This is a set of notes on nanobody variants against one target, Protein S100.

Target, Protein S100: MPTQLEMAMDTMIRIFHRYSCKEGDRFKLNKGELKLLLQRELTEFLSCQKDPQLVDKIMQDLDANKDNEVDFNEFVVMVAALTVACNDYFVEQLKKKGK

Starting nanobody, numbered sequentially along the chain shown: EVQLQASGGGLVQPGGSLRLSCAASGILIMLHNMSWYRQAPGKQREVVATILFDGRTEYQDSVEGRFTISRDMAKNTVYLQMNSLKPEDTAVYFCNARDIIRPEREYWGQGTQVTVSS

Predicted structure:
């Protein structure tokens, strides 16, 4: 049986492809697909950042040129960065509570 | 529009300390590797310190142990704490951001002058 971490990684792969296969290049996320993915799959996770415009800011950051397709490797890097930011917030909250 | 606003430079005596700040707008520092560079008159620009997106830090040998790079995600700001300053540290210090998703996208601030003299 796969472990919870293995299932999480499998789920991440499957979710990427579920969104990327809808339009255009089936192996890359276009801007609309990425925005929808972030909104539907990560809104609650990203709420720890206390920025209701975070998804829009991520999209603006990526929109530096108009060719904003994201492949799977780039998606994994983005998820890693977001996860680090949320973990840092979690650790900070634990320190404020003392224990 | 991307802006990296560096501040905190000044004149300080040898052995003194300064803290540089780089306030970013138009990008999210959580999605970038952030660096401080410096350029002394007549010399090439050189990297001084880097904080990677995952929090790991790297330092030029000549500043390791004296300088500390850090970041505040909530303020979208990167810092360079410079201690035990030497005349050799005199330079214009520049903030740099390199996108982790598309590393060819690189941004520079205008710099802040640090002068260390007796």

Every structure here, and every gain, loss or neutral effect, is a computational estimate and not a laboratory measurement.

## Candidate 1: Phe53→Ile with Ile101→Leu

If Phe53→Ile and Ile101→Leu are engineered into this binder together, the target is predicted to find it a looser partner. The starting design stays the running best. Before the change, Phe53 in CDR2 lies against the target's Ala80 and Ala81, while Ile101 in CDR3 sits against Glu74 and Met78 on the same helix. The model gives no trustworthy placement for either new side chain. Both substitutions stay nonpolar, so one plausible reading is that shape matters here, but the pair doesn't say which position is responsible.

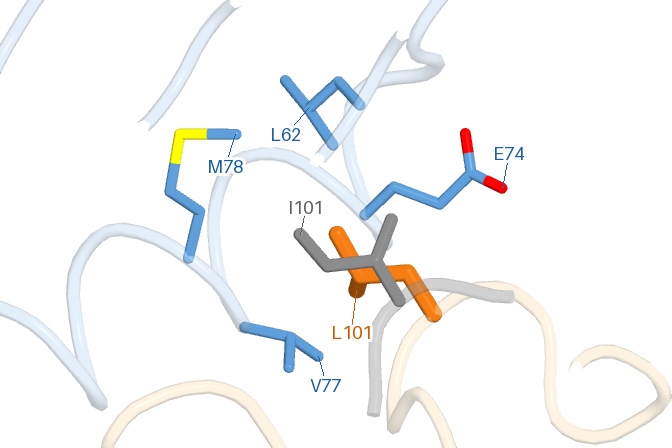
Close-up of Ile101→Leu laid onto the earlier design's pose, with the old side chain gray, the new one orange, and target residues Leu62, Glu74, Val77 and Met78 blue. The close-ups each come from a single predicted structure, whose polar contacts are dashed; the description keeps to bonds found in a majority of the models.

## Candidate 2: Arg102→Lys

The way I see it, Arg102→Lys is a gain for binding, as far as the prediction goes, and it is carried forward into the running best. In CDR3, the Arg102 side chain hydrogen-bonds to the backbone of the target's Glu69 and forms a salt bridge with Glu74. Lys102 keeps both interactions and also rests closely against Glu74. Phe53 gives up its contact with Ala80 but keeps Ala81. The positive charge is preserved, which suits acidic Glu74; the closer fit of lysine may account for the improvement.

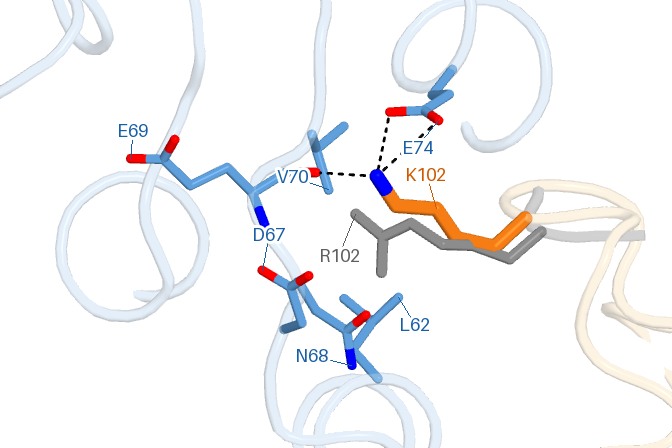
Close-up of Arg102→Lys with target residues Leu62, Asp67, Asn68, Glu69, Val70 and Glu74.

## Candidate 3: Phe53→Ile with Lys102→Met

Under Phe53→Ile and Lys102→Met, predicted binding to the target is far worse, and neither substitution is kept. Phe53 starts out against the target's Ala81, and Lys102 holds its hydrogen bond to the Glu69 backbone and its salt bridge with Glu74. The variant has no dependable pose, so its new contacts can't be read. Methionine is uncharged and cannot form that salt bridge, which probably contributes to the loss. The share belonging to Ile53 remains unknown.

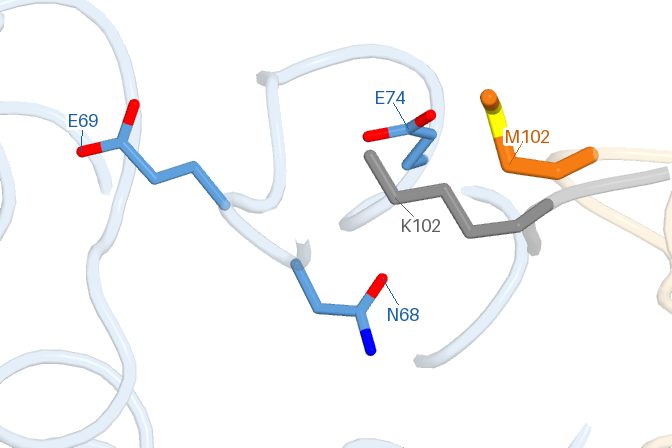
Close-up of Lys102→Met laid onto the earlier design's pose, with target residues Asn68, Glu69 and Glu74.

## Candidate 4: Leu28→Lys with Ile101→Phe

It is through Leu28→Lys and Ile101→Phe that the binder is modified, and its predicted affinity for the target falls sharply. The running best is unchanged. Leu28, in CDR1, lies against the target's Lys57 and Ile58, and its backbone hydrogen-bonds to Asp61. Ile101 sits against Glu74 and Met78. Neither replacement is placed with confidence. Lysine at position 28 would bring a positive charge toward the target's own Lys57, a likely source of repulsion, though the phenylalanine could be at fault too.

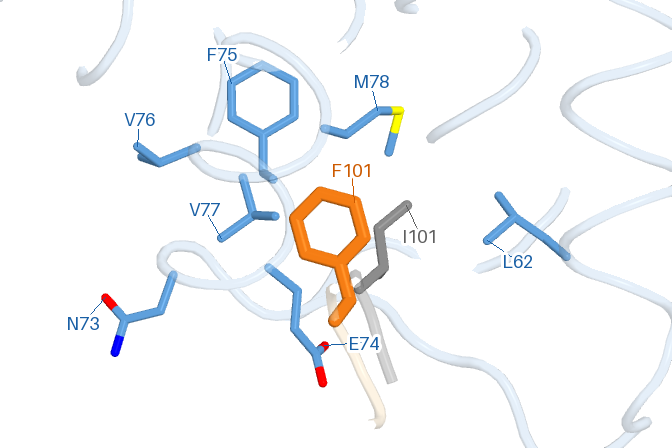
Close-up of Ile101→Phe laid onto the earlier design's pose, with target residues Leu62, Asn73, Glu74, Phe75, Val76, Val77 and Met78.

## Candidate 5: Met30→Tyr with His32→Lys

annotation // Met30→Tyr, His32→Lys // predicted, and probably a neutral change. The running best therefore keeps Met30 and His32, both in CDR1. Met30 only grazes the target's Leu54, Ala81, Leu82 and Ala85, whereas Tyr30 hydrogen-bonds to Gln49 and rests on Ala85. His32 has a glancing contact with Asp61, which Lys32 turns into a salt bridge. The picture looks richer, yet the prediction barely moves, and the contacts don't explain why. It is a useful warning against simply counting interactions.

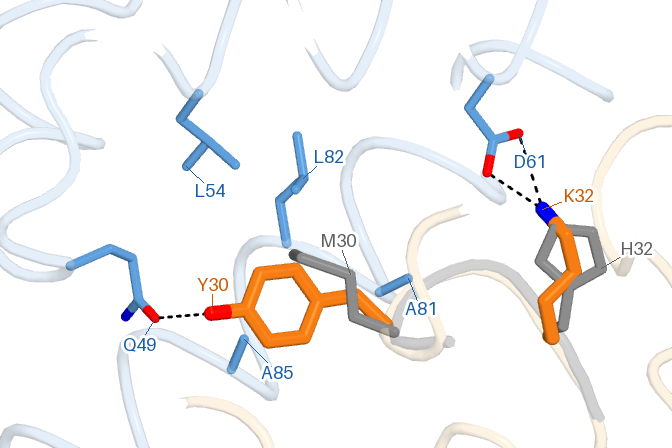
Close-up of Met30→Tyr and His32→Lys with target residues Gln49, Leu54, Asp61, Ala81, Leu82 and Ala85.

## Candidate 6: Ile101→Tyr

The Ile101→Tyr variant should, by prediction, bind the target far less tightly than the running best, which keeps Ile101. This substitution stands alone, so the loss belongs to position 101. Isoleucine rests against the target's Glu74 and Met78; the tyrosine has no reliable pose to compare with it. Tyrosine is larger and carries a polar hydroxyl, and the likely inference is that this spot has little room for such a side chain.

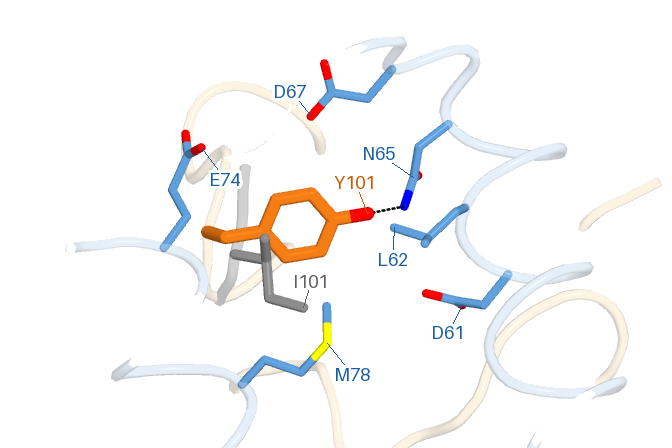
Close-up of Ile101→Tyr with target residues Asp61, Leu62, Asn65, Asp67, Glu74 and Met78.

## Candidate 7: Leu28→Phe with Arg105→Asn

If Leu28→Phe and Arg105→Asn are engineered into this binder, the target is predicted to find it a much looser partner. Both are set aside. Leu28 contributes its contacts with the target's Lys57 and Ile58, plus the backbone hydrogen bond to Asp61. Arg105, in CDR3, hydrogen-bonds through its side chain to the backbone of Leu62 and lies against Asn65. The modelled variant is too uncertain to show what replaces them. Asparagine is shorter than arginine and may not reach as far, but the two effects cannot be separated.

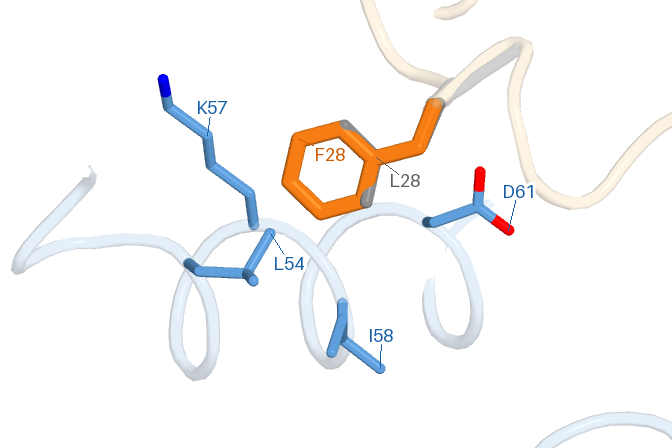
Close-up of Leu28→Phe laid onto the earlier design's pose, with target residues Leu54, Lys57, Ile58 and Asp61.

## Candidate 8: Ile27→Leu with Tyr107→Arg

The way I see it, Ile27→Leu with Tyr107→Arg is a non-event for binding, on the computed evidence, and the running best stays as it is. Position 27, in CDR1, has only a light touch on the target's Asp61, before and after. Position 107, in CDR3, likewise has only a light touch on Ala64 with either residue. Even a change as large as tyrosine to arginine seems to matter little where the side chain does so little at the interface.

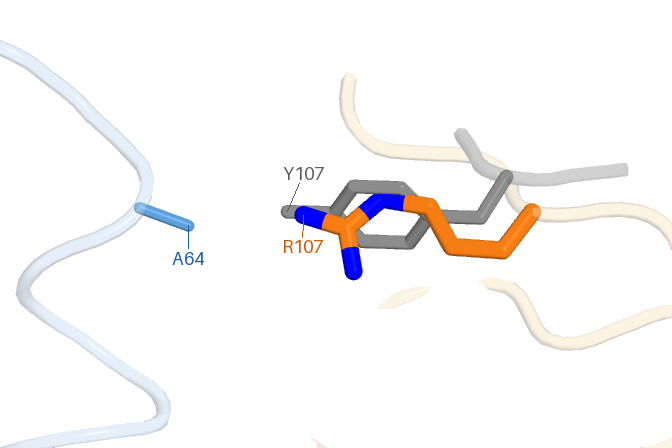
Close-up of Tyr107→Arg with target residue Ala64.

## Candidate 9: His32→Lys with Phe53→Ile

Under His32→Lys and Phe53→Ile, predicted binding to the target is far worse, so neither is adopted. His32 starts with a slight contact with the target's Asp61, and Phe53 with its place against Ala81. Neither new side chain has a pose worth interpreting. Lys32 was about neutral when it came with Tyr30, which shifts suspicion toward Ile53. Isoleucine lacks the broad aromatic face of phenylalanine, a possible reason, but no candidate so far tests Phe53→Ile alone.

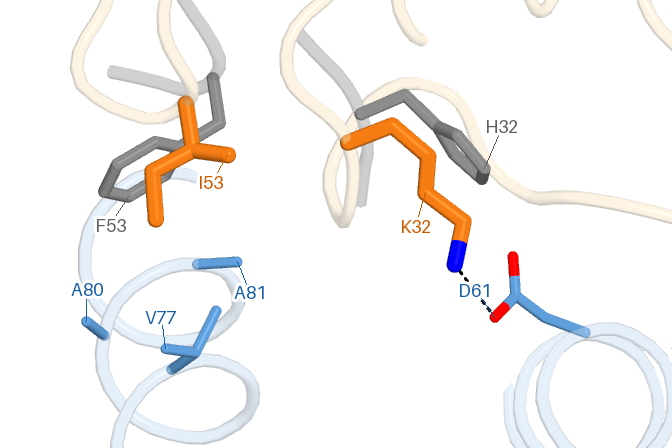
Close-up of Phe53→Ile and His32→Lys with target residues Asp61, Val77, Ala80 and Ala81.

## Candidate 10: Met30→Leu with Lys102→Asn

It is through Met30→Leu and Lys102→Asn that the binder is modified, and its predicted affinity for the target drops steeply. The running best retains Met30 and Lys102. Met30 makes only marginal contact with the target's Leu54, Ala81, Leu82 and Ala85, while Lys102 has the salt bridge with Glu74 and the hydrogen bond to the Glu69 backbone. The variant's pose is unreliable. Asparagine is polar but uncharged, so it cannot replace the salt bridge; that is the likelier cause, though Leu30 isn't cleared.

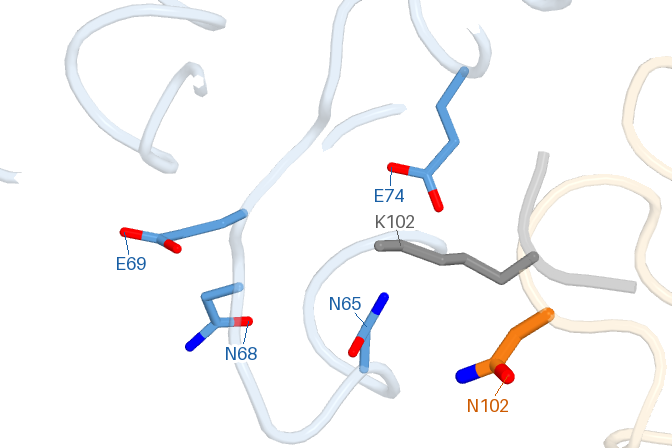
Close-up of Lys102→Asn with target residues Asn65, Asn68, Glu69 and Glu74.

## Candidate 11: His32→Ser with Lys102→Arg

annotation // His32→Ser, Lys102→Arg // predicted, and probably a much worse binder. Both substitutions are dropped. The second restores the arginine of the starting design, which was predicted to be plainly weaker than lysine. His32 touches the target's Asp61 only lightly, and Lys102 engages Glu69 and Glu74 as before. With no settled pose for the variant, the contacts can't divide the blame. The size of the drop hints that Ser32 adds harm of its own.

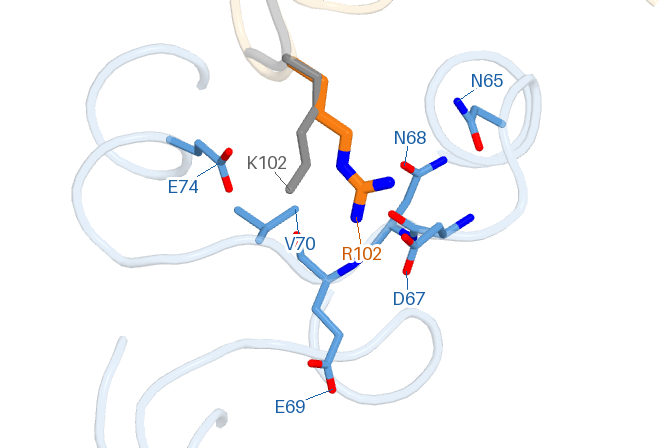
Close-up of Lys102→Arg laid onto the earlier design's pose, with target residues Asn65, Asp67, Asn68, Glu69, Val70 and Glu74.

## Candidate 12: His32→Leu

The His32→Leu variant should, by prediction, bind the target far less tightly than the running best, so His32 stays. Here position 32 is tested alone. The histidine's contact with the target's Asp61 is slight, and the leucine can't be placed with confidence. A nonpolar side chain is a poor match for a charged aspartate, which fits with lysine being tolerated here beside Tyr30. Still, so small a contact does not really explain so large a loss.

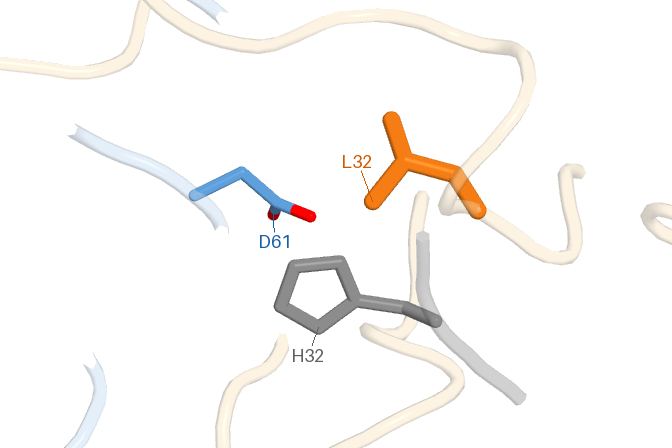
Close-up of His32→Leu with target residue Asp61.

## Candidate 13: Ile101→Phe

If Ile101→Phe is engineered into this binder, the target is predicted to find it a looser partner, and Ile101 is retained. Phe101 does keep the contacts with the target's Glu74 and Met78, and adds Val77. Elsewhere, the binder's Met73 gains a contact with Ala85, but Lys102 loses its hydrogen bond to the Glu69 backbone and its entire engagement with Glu74. The bulkier ring probably disturbs its neighbor. The loss is smaller than when Phe101 came with Lys28, which suggests that Lys28 was harmful too.

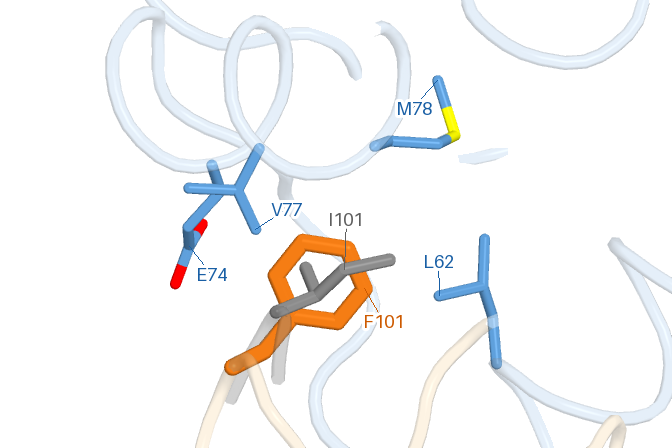
Close-up of Ile101→Phe with target residues Leu62, Glu74, Val77 and Met78.

## Candidate 14: Glu58→Asp with Arg98→Gly

The way I see it, Glu58→Asp with Arg98→Gly is a non-event for binding, in the model's estimate, and the running best is unchanged. Glu58 in CDR2 and Arg98 in CDR3 have no lasting contact with the target, and neither do their replacements. The first substitution keeps the negative charge; the second removes a large, charged side chain altogether. Being away from the interface is the simplest explanation for the flat result.

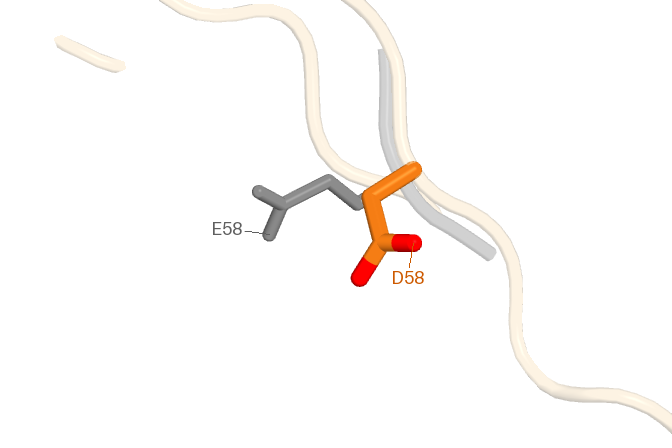
Close-up of Glu58→Asp, with no target residue close enough to be drawn.

## Candidate 15: Gly26→Asn with Leu31→Phe

Under Gly26→Asn and Leu31→Phe, predicted binding to the target is better, and both join Lys102 in the running best. Both positions are in CDR1. Gly26 skims the target's Gln60, Asp61 and Ala64; Asn26 forms a hydrogen bond to Gln60. Leu31 has only marginal contact with Asp61 and Ala81, whereas Phe31 lies against Ile58, Met78, Ala81 and Leu82. A large aromatic side chain suits this mostly nonpolar patch, but the pair alone does not show which substitution matters more.

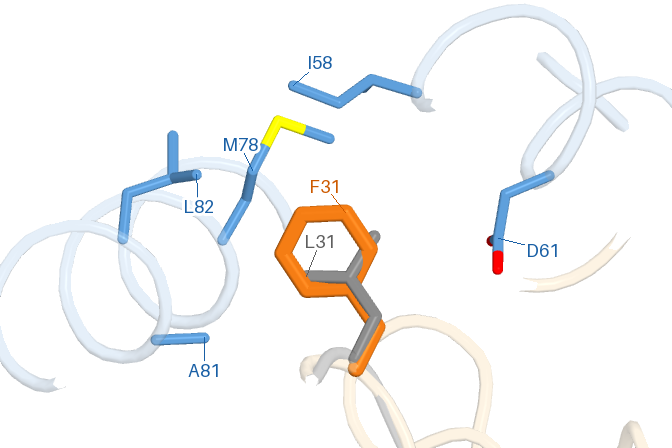
Close-up of Leu31→Phe with target residues Ile58, Asp61, Met78, Ala81 and Leu82.

## Candidate 16: Asn26→Gly with Glu58→Asp

It is through Asn26→Gly and Glu58→Asp that the binder is modified, and its predicted affinity for the target holds steady. The running best keeps Asn26 and Glu58. Returning to glycine gives up the hydrogen bond to the target's Gln60, leaving only faint contact with Gln60, Asp61 and Ala64. Position 58 stays clear of the target either way. The Asn26 hydrogen bond therefore seems worth little, and the previous gain probably owes more to Phe31.

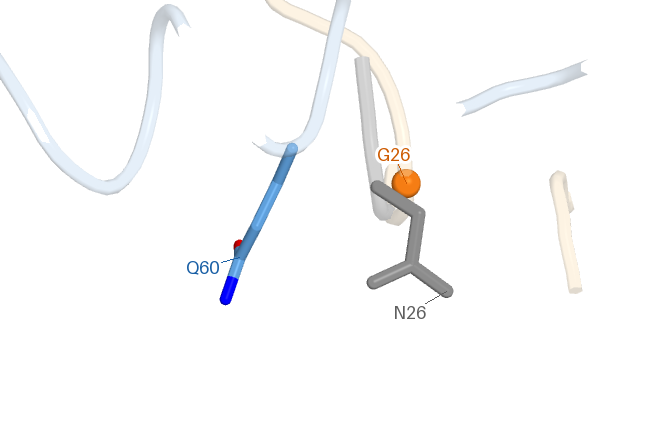
Close-up of Asn26→Gly with target residue Gln60.

## Candidate 17: Ile101→Tyr

annotation // Ile101→Tyr // predicted, and probably a much worse binder. Ile101 remains in place. This is the same substitution as in Candidate 6, now set beside Asn26 and Phe31, and the verdict is the same. Isoleucine again rests against the target's Glu74 and Met78, and tyrosine again lacks a believable pose. The improved CDR1 does not make the position more forgiving, which supports the idea that tyrosine's size or polarity is unwelcome here.

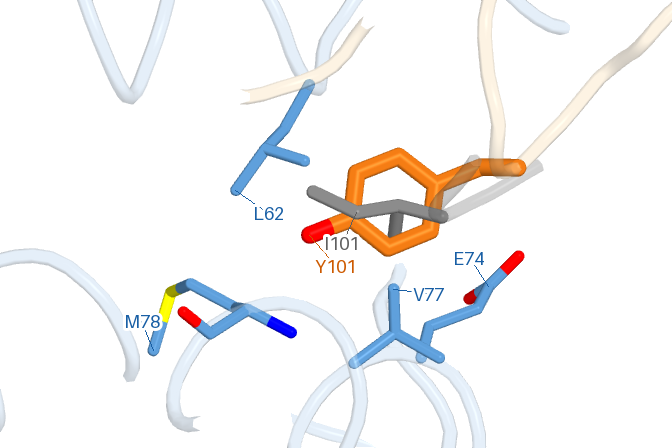
Close-up of Ile101→Tyr with target residues Leu62, Glu74, Val77 and Met78.

## Candidate 18: Asp99→Ser with Glu104→Ser

The Asp99→Ser, Glu104→Ser variant should, by prediction, bind the target more tightly than the running best, and both serines are carried forward. In CDR3, Asp99 sits near the target's Asp61 and Glu104 near Asp67, so negative charges face negative charges. The serines make no lasting contact themselves. Relief of repulsion is the natural inference. Elsewhere, Phe31 gains contact with Asp61, and Ile101 with Leu62. The two serines arrive together, so their shares are unknown.

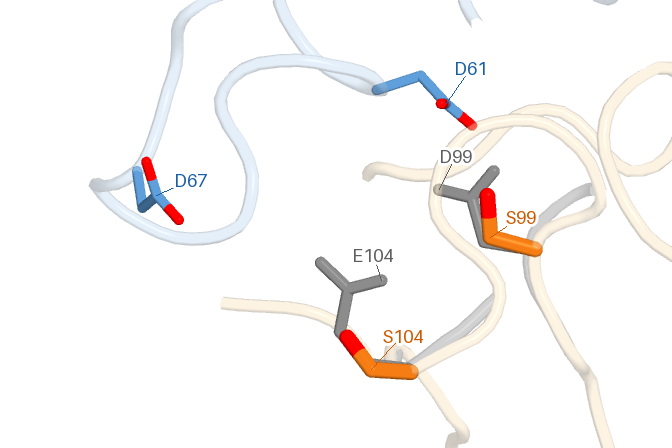
Close-up of Asp99→Ser and Glu104→Ser with target residues Asp61 and Asp67.

## Candidate 19: Asn26→Gly with Phe31→Leu

If Asn26→Gly and Phe31→Leu are engineered into this binder, the target is predicted to find it a looser partner, so Asn26 and Phe31 both stay. Gly26 loses the hydrogen bond and close contact with the target's Gln60. Leu31 keeps Asp61 but loses Ile58, Met78, Ala81 and Leu82. Since Asn26→Gly was about neutral beside Asp58, the loss of the aromatic ring is the likelier cause, though this pair doesn't prove it.

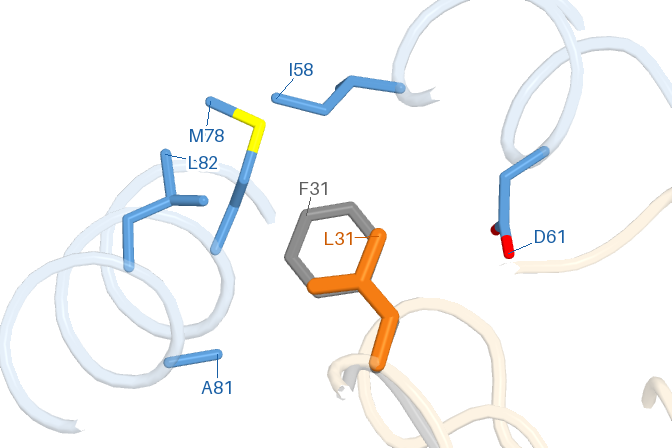
Close-up of Phe31→Leu with target residues Ile58, Asp61, Met78, Ala81 and Leu82.

## The best design and what the target wants

The last running best is the overall best: the starting nanobody with Asn26, Phe31, Ser99, Lys102 and Ser104. It is predicted to bind far better than the start, through an interface modelled with moderate confidence.

Final nanobody: EVQLQASGGGLVQPGGSLRLSCAASNILIMFHNMSWYRQAPGKQREVVATILFDGRTEYQDSVEGRFTISRDMAKNTVYLQMNSLKPEDTAVYFCNARSIIKPSREYWGQGTQVTVSS

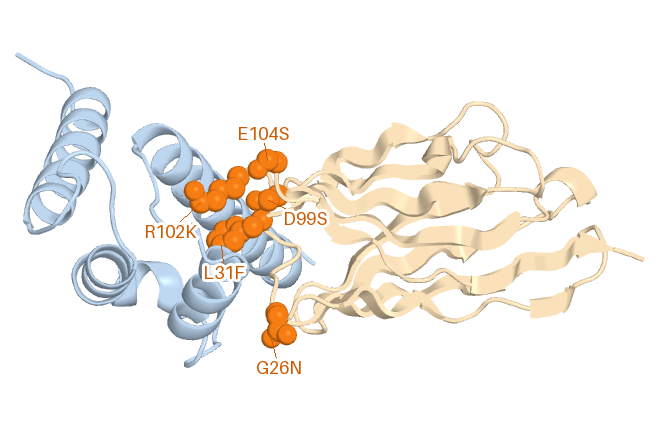
The whole final complex, with the target pale blue, the binder pale orange, and the side chains that differ from the start shown as orange spheres.

The predictions favor a binder that meets the target's nonpolar helix surface with well-fitted nonpolar side chains and its acidic residues with positive charge.

At position 31, they favor a large aromatic side chain against Ile58, Met78, Ala81 and Leu82. At 101, they favor isoleucine: phenylalanine and tyrosine each lose when tested alone, and leucine was tried only in a losing pair. At 102, they favor lysine, which reaches both Glu74 and the Glu69 backbone; arginine is weaker, and the uncharged replacements appear only in pairs that lose badly.

Leu28, Phe53 and Arg105 are best left alone, with some doubt, because every substitution there came with another. Position 32 should not become leucine; histidine serves, and lysine is tolerated beside Tyr30. Asn26 looks optional.

Finally, the predictions favor keeping negative charge away from the target's Asp61 and Asp67, as the serines at 99 and 104 do together. Positions 58 and 98, away from the interface, offer little to gain in the changes tried.